# Side-chain changes in a minibinder for an Imm10 family immunity protein

The starting design is an 82-residue minibinder that sits against an Imm10 family immunity protein from an unclassified Streptomyces, mainly through its N-terminal loop, first strand and first helix. All structures and binding effects here are computed, and only experiments could confirm them.

Target sequence: MSESRQWEVRTVTSSPNVPDDCFVVGISEDTEGSERYFIFQSRLSAPSAQARRLEMDSYCTVTESGDVNYGGLENVVITPASITLYFNEEAVEELSLSGRRVTLGLAPEVDVPLLVSGLRKVLFYGNAEKHPRFHDPFEEG

Starting design: NLNPDRYRIPRIIDKLDGIDALSDADVRAVLKAVREALAEFYRTGRPVTAYVTLSDGGTVRIVVDRDDDDRPVIELEVEPPN

Predicted complex (target, then binder):
């Protein structure tokens, strides 16, 4: 039985925080963040030596339960109506996911260009071995 | 209400240079404990202390707290076995 959509994204945030040296992309079910969400974060500056040794040298993913994973996405596929996230097995365990594939709807009000731009920036931070394959609706090829 | 700390990636401070000597399995245990401590920190907003017993009997103490600028910080201290 294939996975059904788990929930619908209604809010997308994408912004740098220069004082904290980080860049944040959030996708959430509601505007207040009281329901379900994924937050993807990176530094603006290169990873530290300690971060590299602890394999914290990529973007990280944070969920509404507070679970954290570094570099666990294998593929991201975005259409005008959905985003599908493909996680490796380590990320499934660390983020307490029901499976490797997470498909979310994108509400009509979602700024998909902002989402694509933000994700391409945050997910391709640092350790290139952790960068996902990325497909979006504006891509030729 | 969103916890603003979830929008801030923590800095890592290794108080001792002992992380270099850890086995792959011990590093993974430390990583797992750090992720769990961060999750608790993000959920509660309060400082978290956790301990990992290493394969040689040594210990890593993990503290997730805030620095003077209210930024999240992970402090790691490696203590060798007795």
């Amino acid at each position: 039985m294939s996975e059904s959509r788990q929930w619908e994204v209604r809010t997308v945030t994408s912004s740098p925080n220069v004082p904290d040296d980080c860049f944040v992309v959030g996708i959430s079910e509601d505007t207040e963040g009281s329901e379900r969400y994924f937050i993807f974060q990176s530094r603006l500056s290169a990873p530290s030596a300690q971060a590299r040794r602890l394999e914290m040298d990529s973007y990280c993913t944070v969920t509404e339960s507070g679970d954290v994973n570094y570099g666990g996405l294998e593929n991201v596929v975005i259409t005008p109506a959905s985003i599908t996230l493909y996680f490796n097995e380590e990320a499934v365990e660390e983020l307490s996911l029901s499976g490797r594939r997470v498909t979310l709807g994108l509400a009509p009000e979602v700024d998909v260009p902002l989402l694509v731009s933000g994700l391409r920036k945050v997910l391709f931070y640092g350790n290139a071995e952790k960068h996902p394959r990325f497909h979006d609706p504006f891509e030729e090829g | 209400n969103l916890n603003p700390d979830r929008y801030r990636i923590p800095r890592i401070i290794d108080k001792l240079d002992g992380i270099d000597a850890l086995s792959d399995a011990d590093v993974r245990a430390v990583l797992k404990a750090v992720r769990e401590a961060l999750a608790e920190f993000y959920r509660t907003g309060r400082p978290v202390t956790a301990y990992v017993t290493l394969s040689d009997g040594g210990t890593v103490r993990i503290v997730v707290d805030r620095d003077d600028d209210d930024r999240p910080v992970i402090e790691l201290e490696v203590e060798p076995p007795n």

In the binder's N-terminal loop, Y7 and I9 lie along the target strand carrying I39, Q41 and R43. Binder R8 and R71 form salt bridges with target D20. Binder I12, D14 and I19 meet the target helix around Q50 to L54. The binder's first helix covers target M56, V62, V68 and Y70, and its R35 pairs with target E94.

Each mutant is compared with the parent sequence, meaning the best design up to that point.

## 1. R8->Y

With R8->Y in the N-terminal loop, predicted affinity decreases. Tyrosine still touches target D20 and adds a hydrogen bond to target N17, but it cannot keep the salt bridge. The loop also loses backbone hydrogen bonds to target Q41 and R43, and the new bond apparently does not compensate.

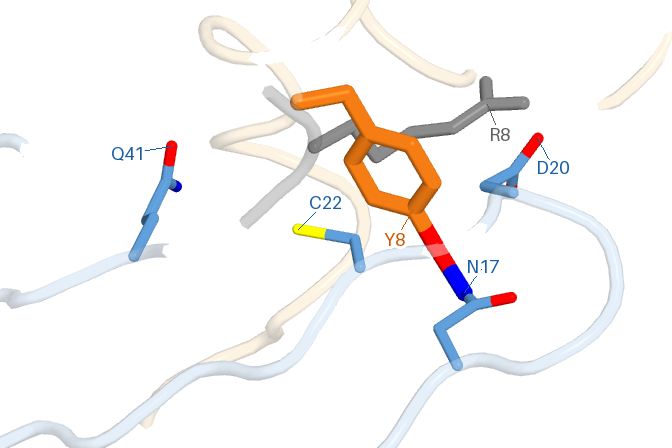
R8->Y beside target N17, D20, C22 and Q41, with the old side chain gray, the new one orange and target residues blue. These views use one predicted model apiece and draw its polar contacts as dashes; the discussion ignores those that don't recur across predictions.

## 2. R6->F

The R6->F mutant scores far below the parent sequence. Loop residue R6 has no stable contact with the target, yet with phenylalanine there the binder cannot be placed reliably. The contacts do not explain the drop.

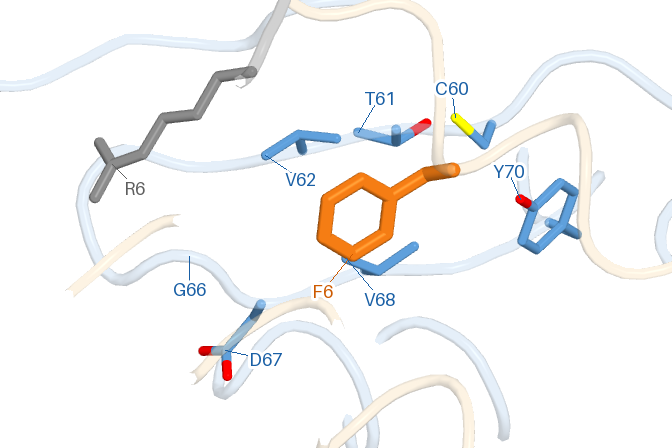
R6->F laid onto the parent's pose, near target V62, G66, D67 and V68.

## 3. A39->Y

Computed binding goes down with A39->Y in the first helix. Alanine only grazes target G66, D67 and V68. Tyrosine presses against target G66 and D67, while binder Y42 loses contact with target V62, so the larger ring may be displacing a useful neighbour.

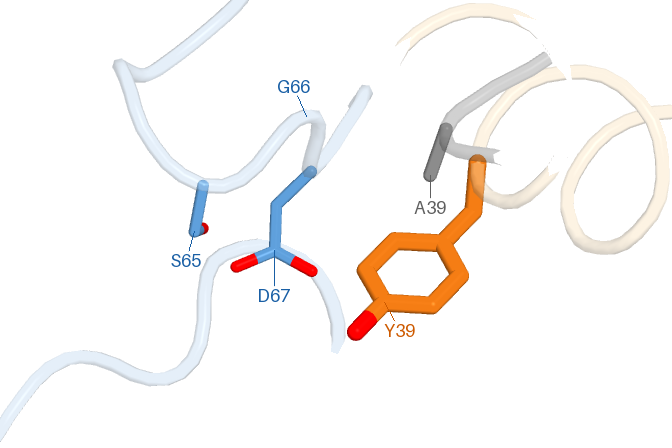
A39->Y with target S65, G66 and D67.

## 4. D20->Q

The binder loop change D20->Q is predicted to bind far more tightly. Aspartate hardly reaches target R53, whereas glutamine rests against it and hydrogen-bonds to the backbone of target A49. Binder I19 also gains contact with target Q50, and binder R43 with target G66.

Glutamine is longer and, unlike aspartate, can donate a hydrogen bond, which probably suits this helix better than a negative charge does. This mutant becomes the parent sequence.

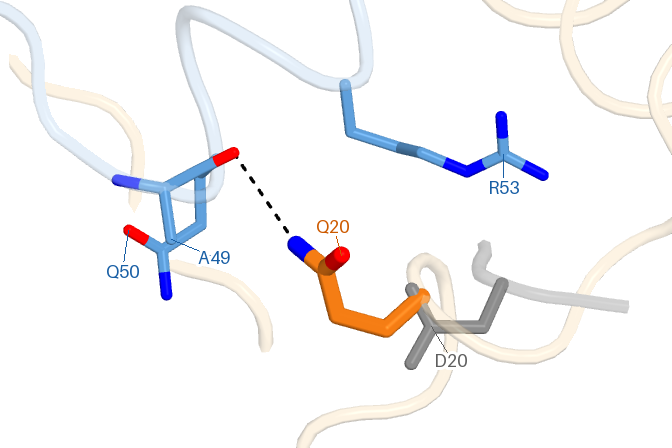
Binder D20->Q with target A49, Q50 and R53.

## 5. Y7->Q + R35->L

Predicted affinity decreases sharply with Y7->Q + R35->L, and no dependable model of the complex emerges. In the parent, loop residue Y7 lies against target Y37, I39 and V62 and hydrogen-bonds to target Y37. Helix residue R35 engages target E94, Y70 and the E55 backbone. The mutant removes an aromatic ring and a positive charge together, so either loss or both could be responsible.

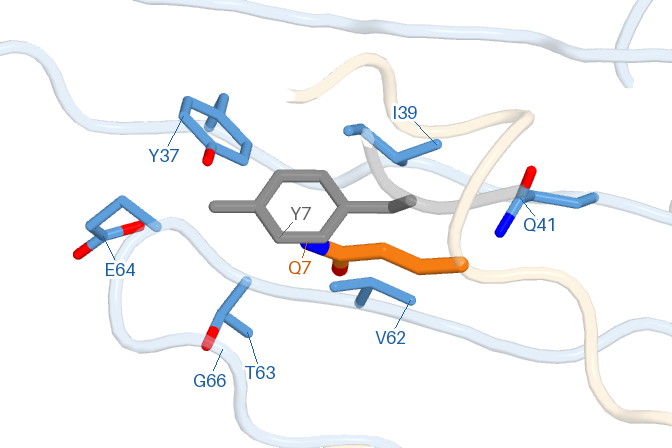
Y7->Q laid onto the parent's pose, among target Y37, I39, Q41 and V62.

## 6. R8->N + L22->Q

R8->N + L22->Q scores far below the parent sequence, and its position on the target is uncertain. Neutral asparagine cannot reproduce the salt bridge from R8 to target D20. Loop residue L22 bonds to target R53 through its own backbone, so any harm from glutamine may come through loop shape. Neither change is tested alone.

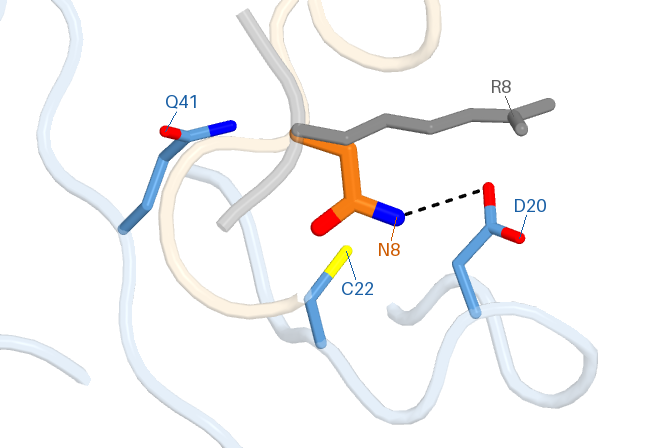
R8->N with target D20, C22 and Q41.

## 7. P10->Q

With P10->Q, computed binding goes down steeply. In the parent, the backbone of this loop proline hydrogen-bonds to target R43, but the mutant has no convincing bound arrangement. Proline restricts backbone rotation, so it may hold the loop in a shape that fits the target strand.

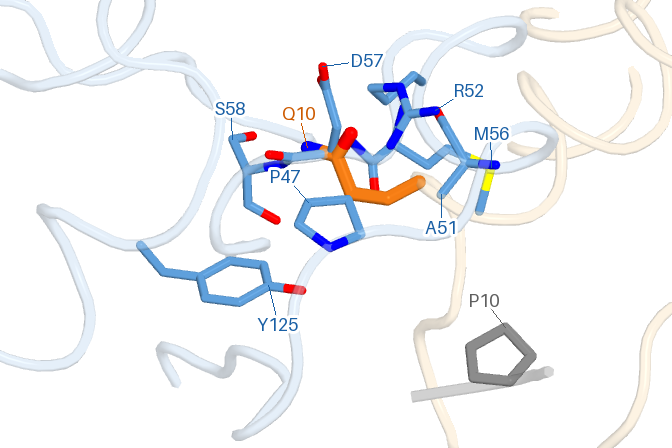
P10->Q laid onto the parent's pose, near target P47, A51, M56 and S58.

## 8. L31->R

Predicted affinity increases with L31->R in the first helix. Arginine keeps leucine's contacts with target L54 and E55, adding a salt bridge to that glutamate and a hydrogen bond to the target L54 backbone. Its long stem and charged tip seem to suit a patch that is partly nonpolar and partly acidic.

Nearby, binder V27 gains contact with target L54, and binder R35 moves its hydrogen bond from the backbone of target E55 to that of target V68. The change joins D20->Q in the parent sequence.

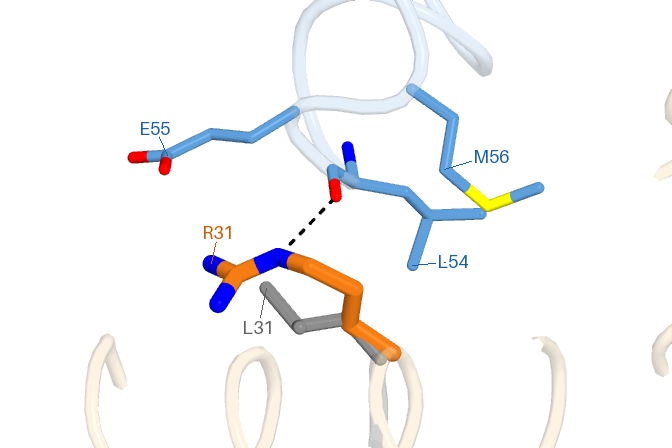
L31->R with target L54, E55 and M56.

## 9. L2->F

L2->F scores about level with the parent sequence. Near the binder's N-terminus, leucine touches target S28, G33, Y37 and I39. Phenylalanine also reaches target T13 and G26, and its backbone pairs with that of target T31 and E32. Contacts lost elsewhere, including binder V27 with target L54, may offset these gains. The parent stays as it is.

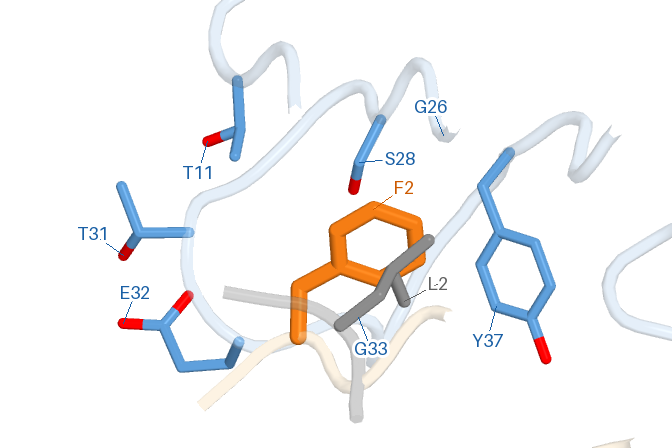
L2->F with target G26, S28, T31, E32, G33 and Y37.

## 10. I19->L + A39->S

Computed binding holds steady with I19->L + A39->S, and neither change is kept. In the loop, leucine touches target Q50, R53 and L54 just as isoleucine does. In the helix, serine stays against target V68 and adds a hydrogen bond to the target G66 backbone. Binder Q20 loses its bond to target A49, so gain and loss may cancel.

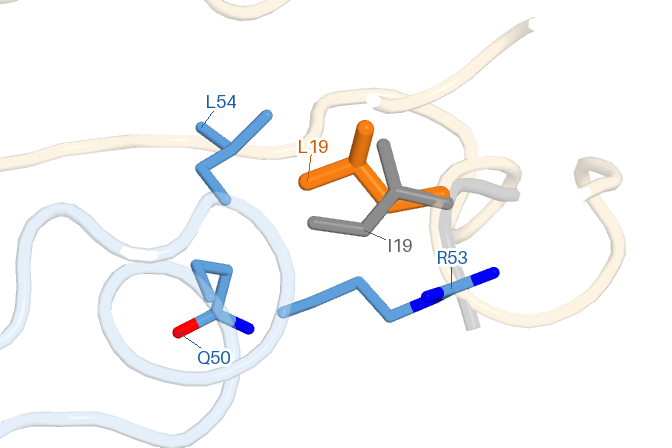
I19->L with target Q50, R53 and L54.

## 11. R35->K

R35->K leaves predicted affinity essentially unchanged. Lysine gives up arginine's hydrogen bond to the target V68 backbone, but keeps the salt bridge to target E94, adds one to target E90 and touches target Y70. Positive charge seems to matter more at this helix position than the group that carries it. The parent retains arginine.

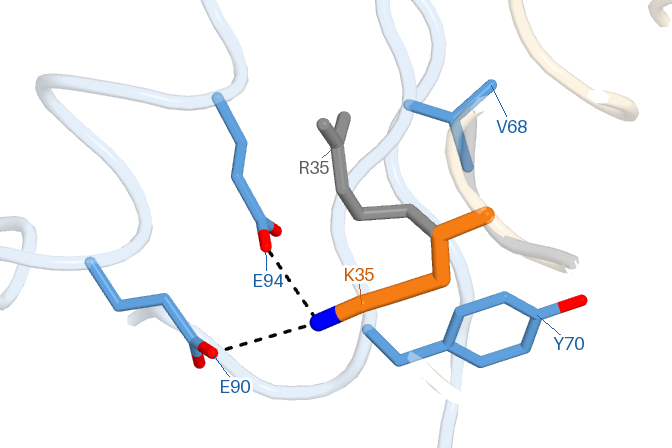
R35->K with target V68, Y70, E90 and E94.

## 12. R71->N

The R71->N mutant is predicted to bind about as tightly as the parent sequence and is not carried forward. From the binder's fourth strand, asparagine replaces the salt bridge to target D20 with a hydrogen bond. A neutral partner may suffice because binder R8 still offers a positive charge nearby.

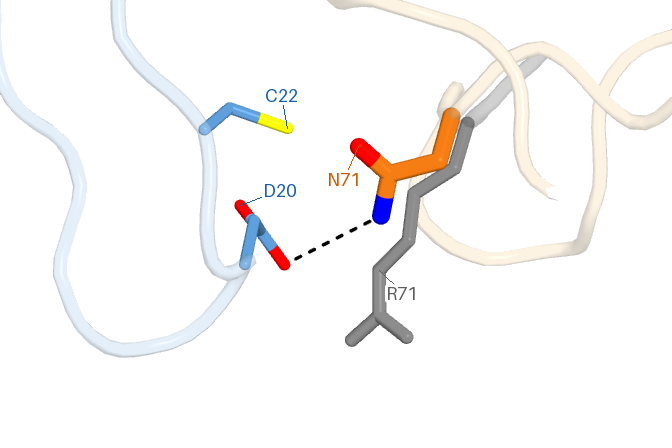
R71->N with target D20 and C22.

## 13. I9->N

With I9->N, computed binding stays about the same, so the parent is unchanged. Asparagine preserves this loop position's contacts with target Q41, S42 and R43, including the backbone hydrogen bond to the last. It adds a hydrogen bond to target Q41, while binder V27 and V30 lose touch with target L54. The position appears to tolerate a polar side chain.

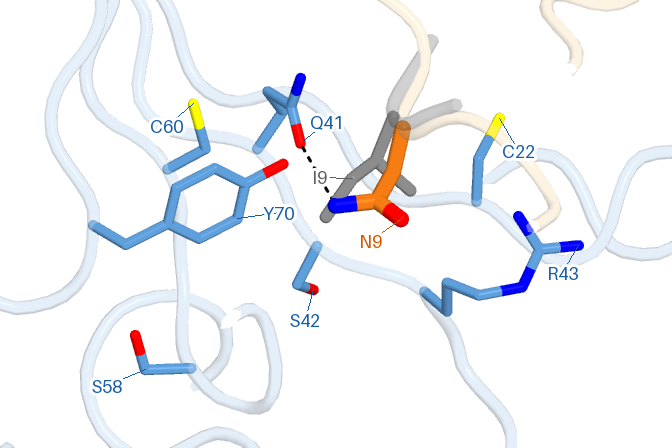
I9->N with target Q41, S42, R43 and C60.

## 14. I9->V

I9->V scores on a par with the parent sequence, which keeps isoleucine. Valine holds the same contacts with target Q41 to R43 and also touches target C22. All three side chains tried here preserve the backbone hydrogen bond to target R43, suggesting that backbone placement matters more than the differences between them.

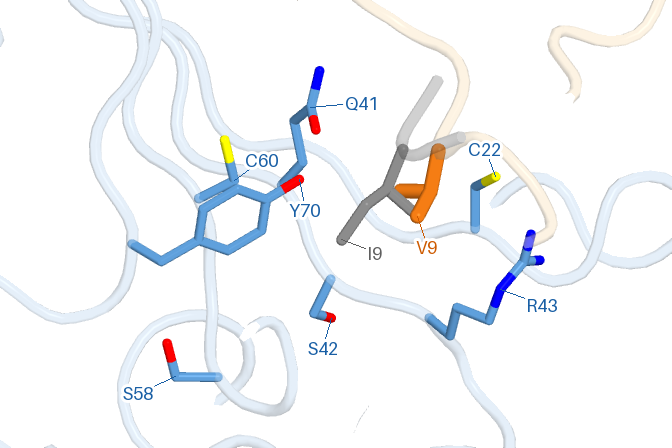
I9->V with target C22, Q41, S42 and R43.

## 15. R8->V + Q20->D

The R8->V + Q20->D mutant is predicted to bind far more weakly. Valine remains against target D20 and C22 but has no charge for the salt bridge. Aspartate at binder position 20 loses the hydrogen bond to target A49 and only brushes target R53, while binder I19 loses target Q50 and R53. Undoing the change from mutant 4 probably contributes, though its share cannot be separated from that of R8->V.

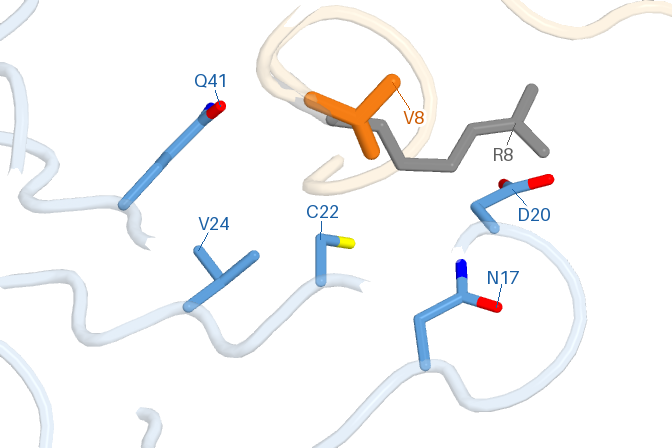
R8->V with target N17, D20, C22 and Q41.

## 16. L2->F + V27->M

Computed binding goes up with L2->F + V27->M, and both changes are kept. F2 again adds contacts with target T13 and G26 and backbone pairing with target T31 and E32. In the first helix, methionine lies against target R53 and L54, as valine does. Binder Y7 gains a hydrogen bond to the target E64 backbone.

L2->F alone makes little difference in this same parent, so the gain points to V27->M, by itself or in combination. The longer methionine may preserve the contact with target L54 that valine loses in mutant 9.

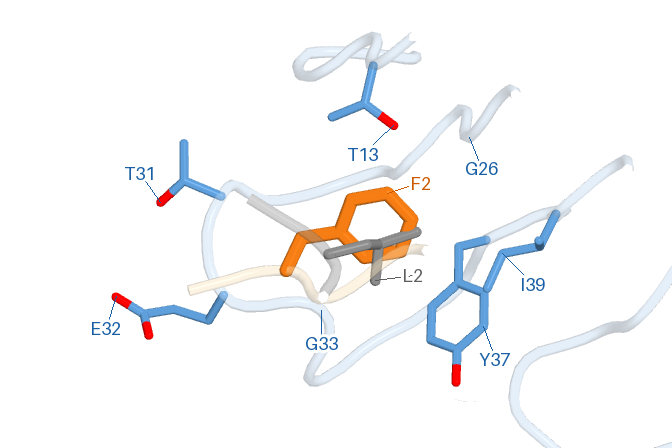
L2->F with target T13, G26, T31, E32, Y37 and I39.

## The best design and what the target favors

The best design is mutant 16, which carries L2->F + D20->Q + V27->M + L31->R. It scores far above the starting design, and its interface is modelled with confidence.

Final design: NFNPDRYRIPRIIDKLDGIQALSDADMRAVRKAVREALAEFYRTGRPVTAYVTLSDGGTVRIVVDRDDDDRPVIELEVEPPN

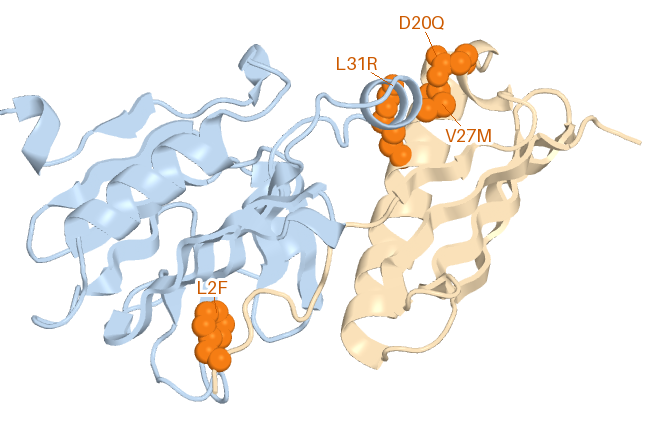
The final complex, with the target pale blue, the binder pale orange and the side chains that differ from the start as orange spheres.

Along the target's strands, the predictions favor an N-terminal loop that keeps proline at position 10, arginine at 8 opposite target D20, and arginine over phenylalanine at 6. Aromatic F2 and Y7 cover the surface around target Y37 and I39, although neither ring has a benefit established on its own. Position 9 accepts isoleucine, valine or asparagine, and position 71 on the fourth strand accepts arginine or asparagine.

The clearest predicted gains lie around target A49 to E55. This stretch favors glutamine at binder position 20 to reach the target backbone, arginine at 31 to pair with target E55 and, at least alongside F2, methionine at 27. Further along the binder helix, arginine or lysine at 35 pairs with target E94, while L38 and Y42 cover the nonpolar patch around target V68.

The predictions argue against aspartate at binder position 20, tyrosine in place of a small residue at 39, phenylalanine at 6 and glutamine at 10. They also disfavor removing Y7 and R35 together, and every tested mutant that lacks the positive charge at position 8.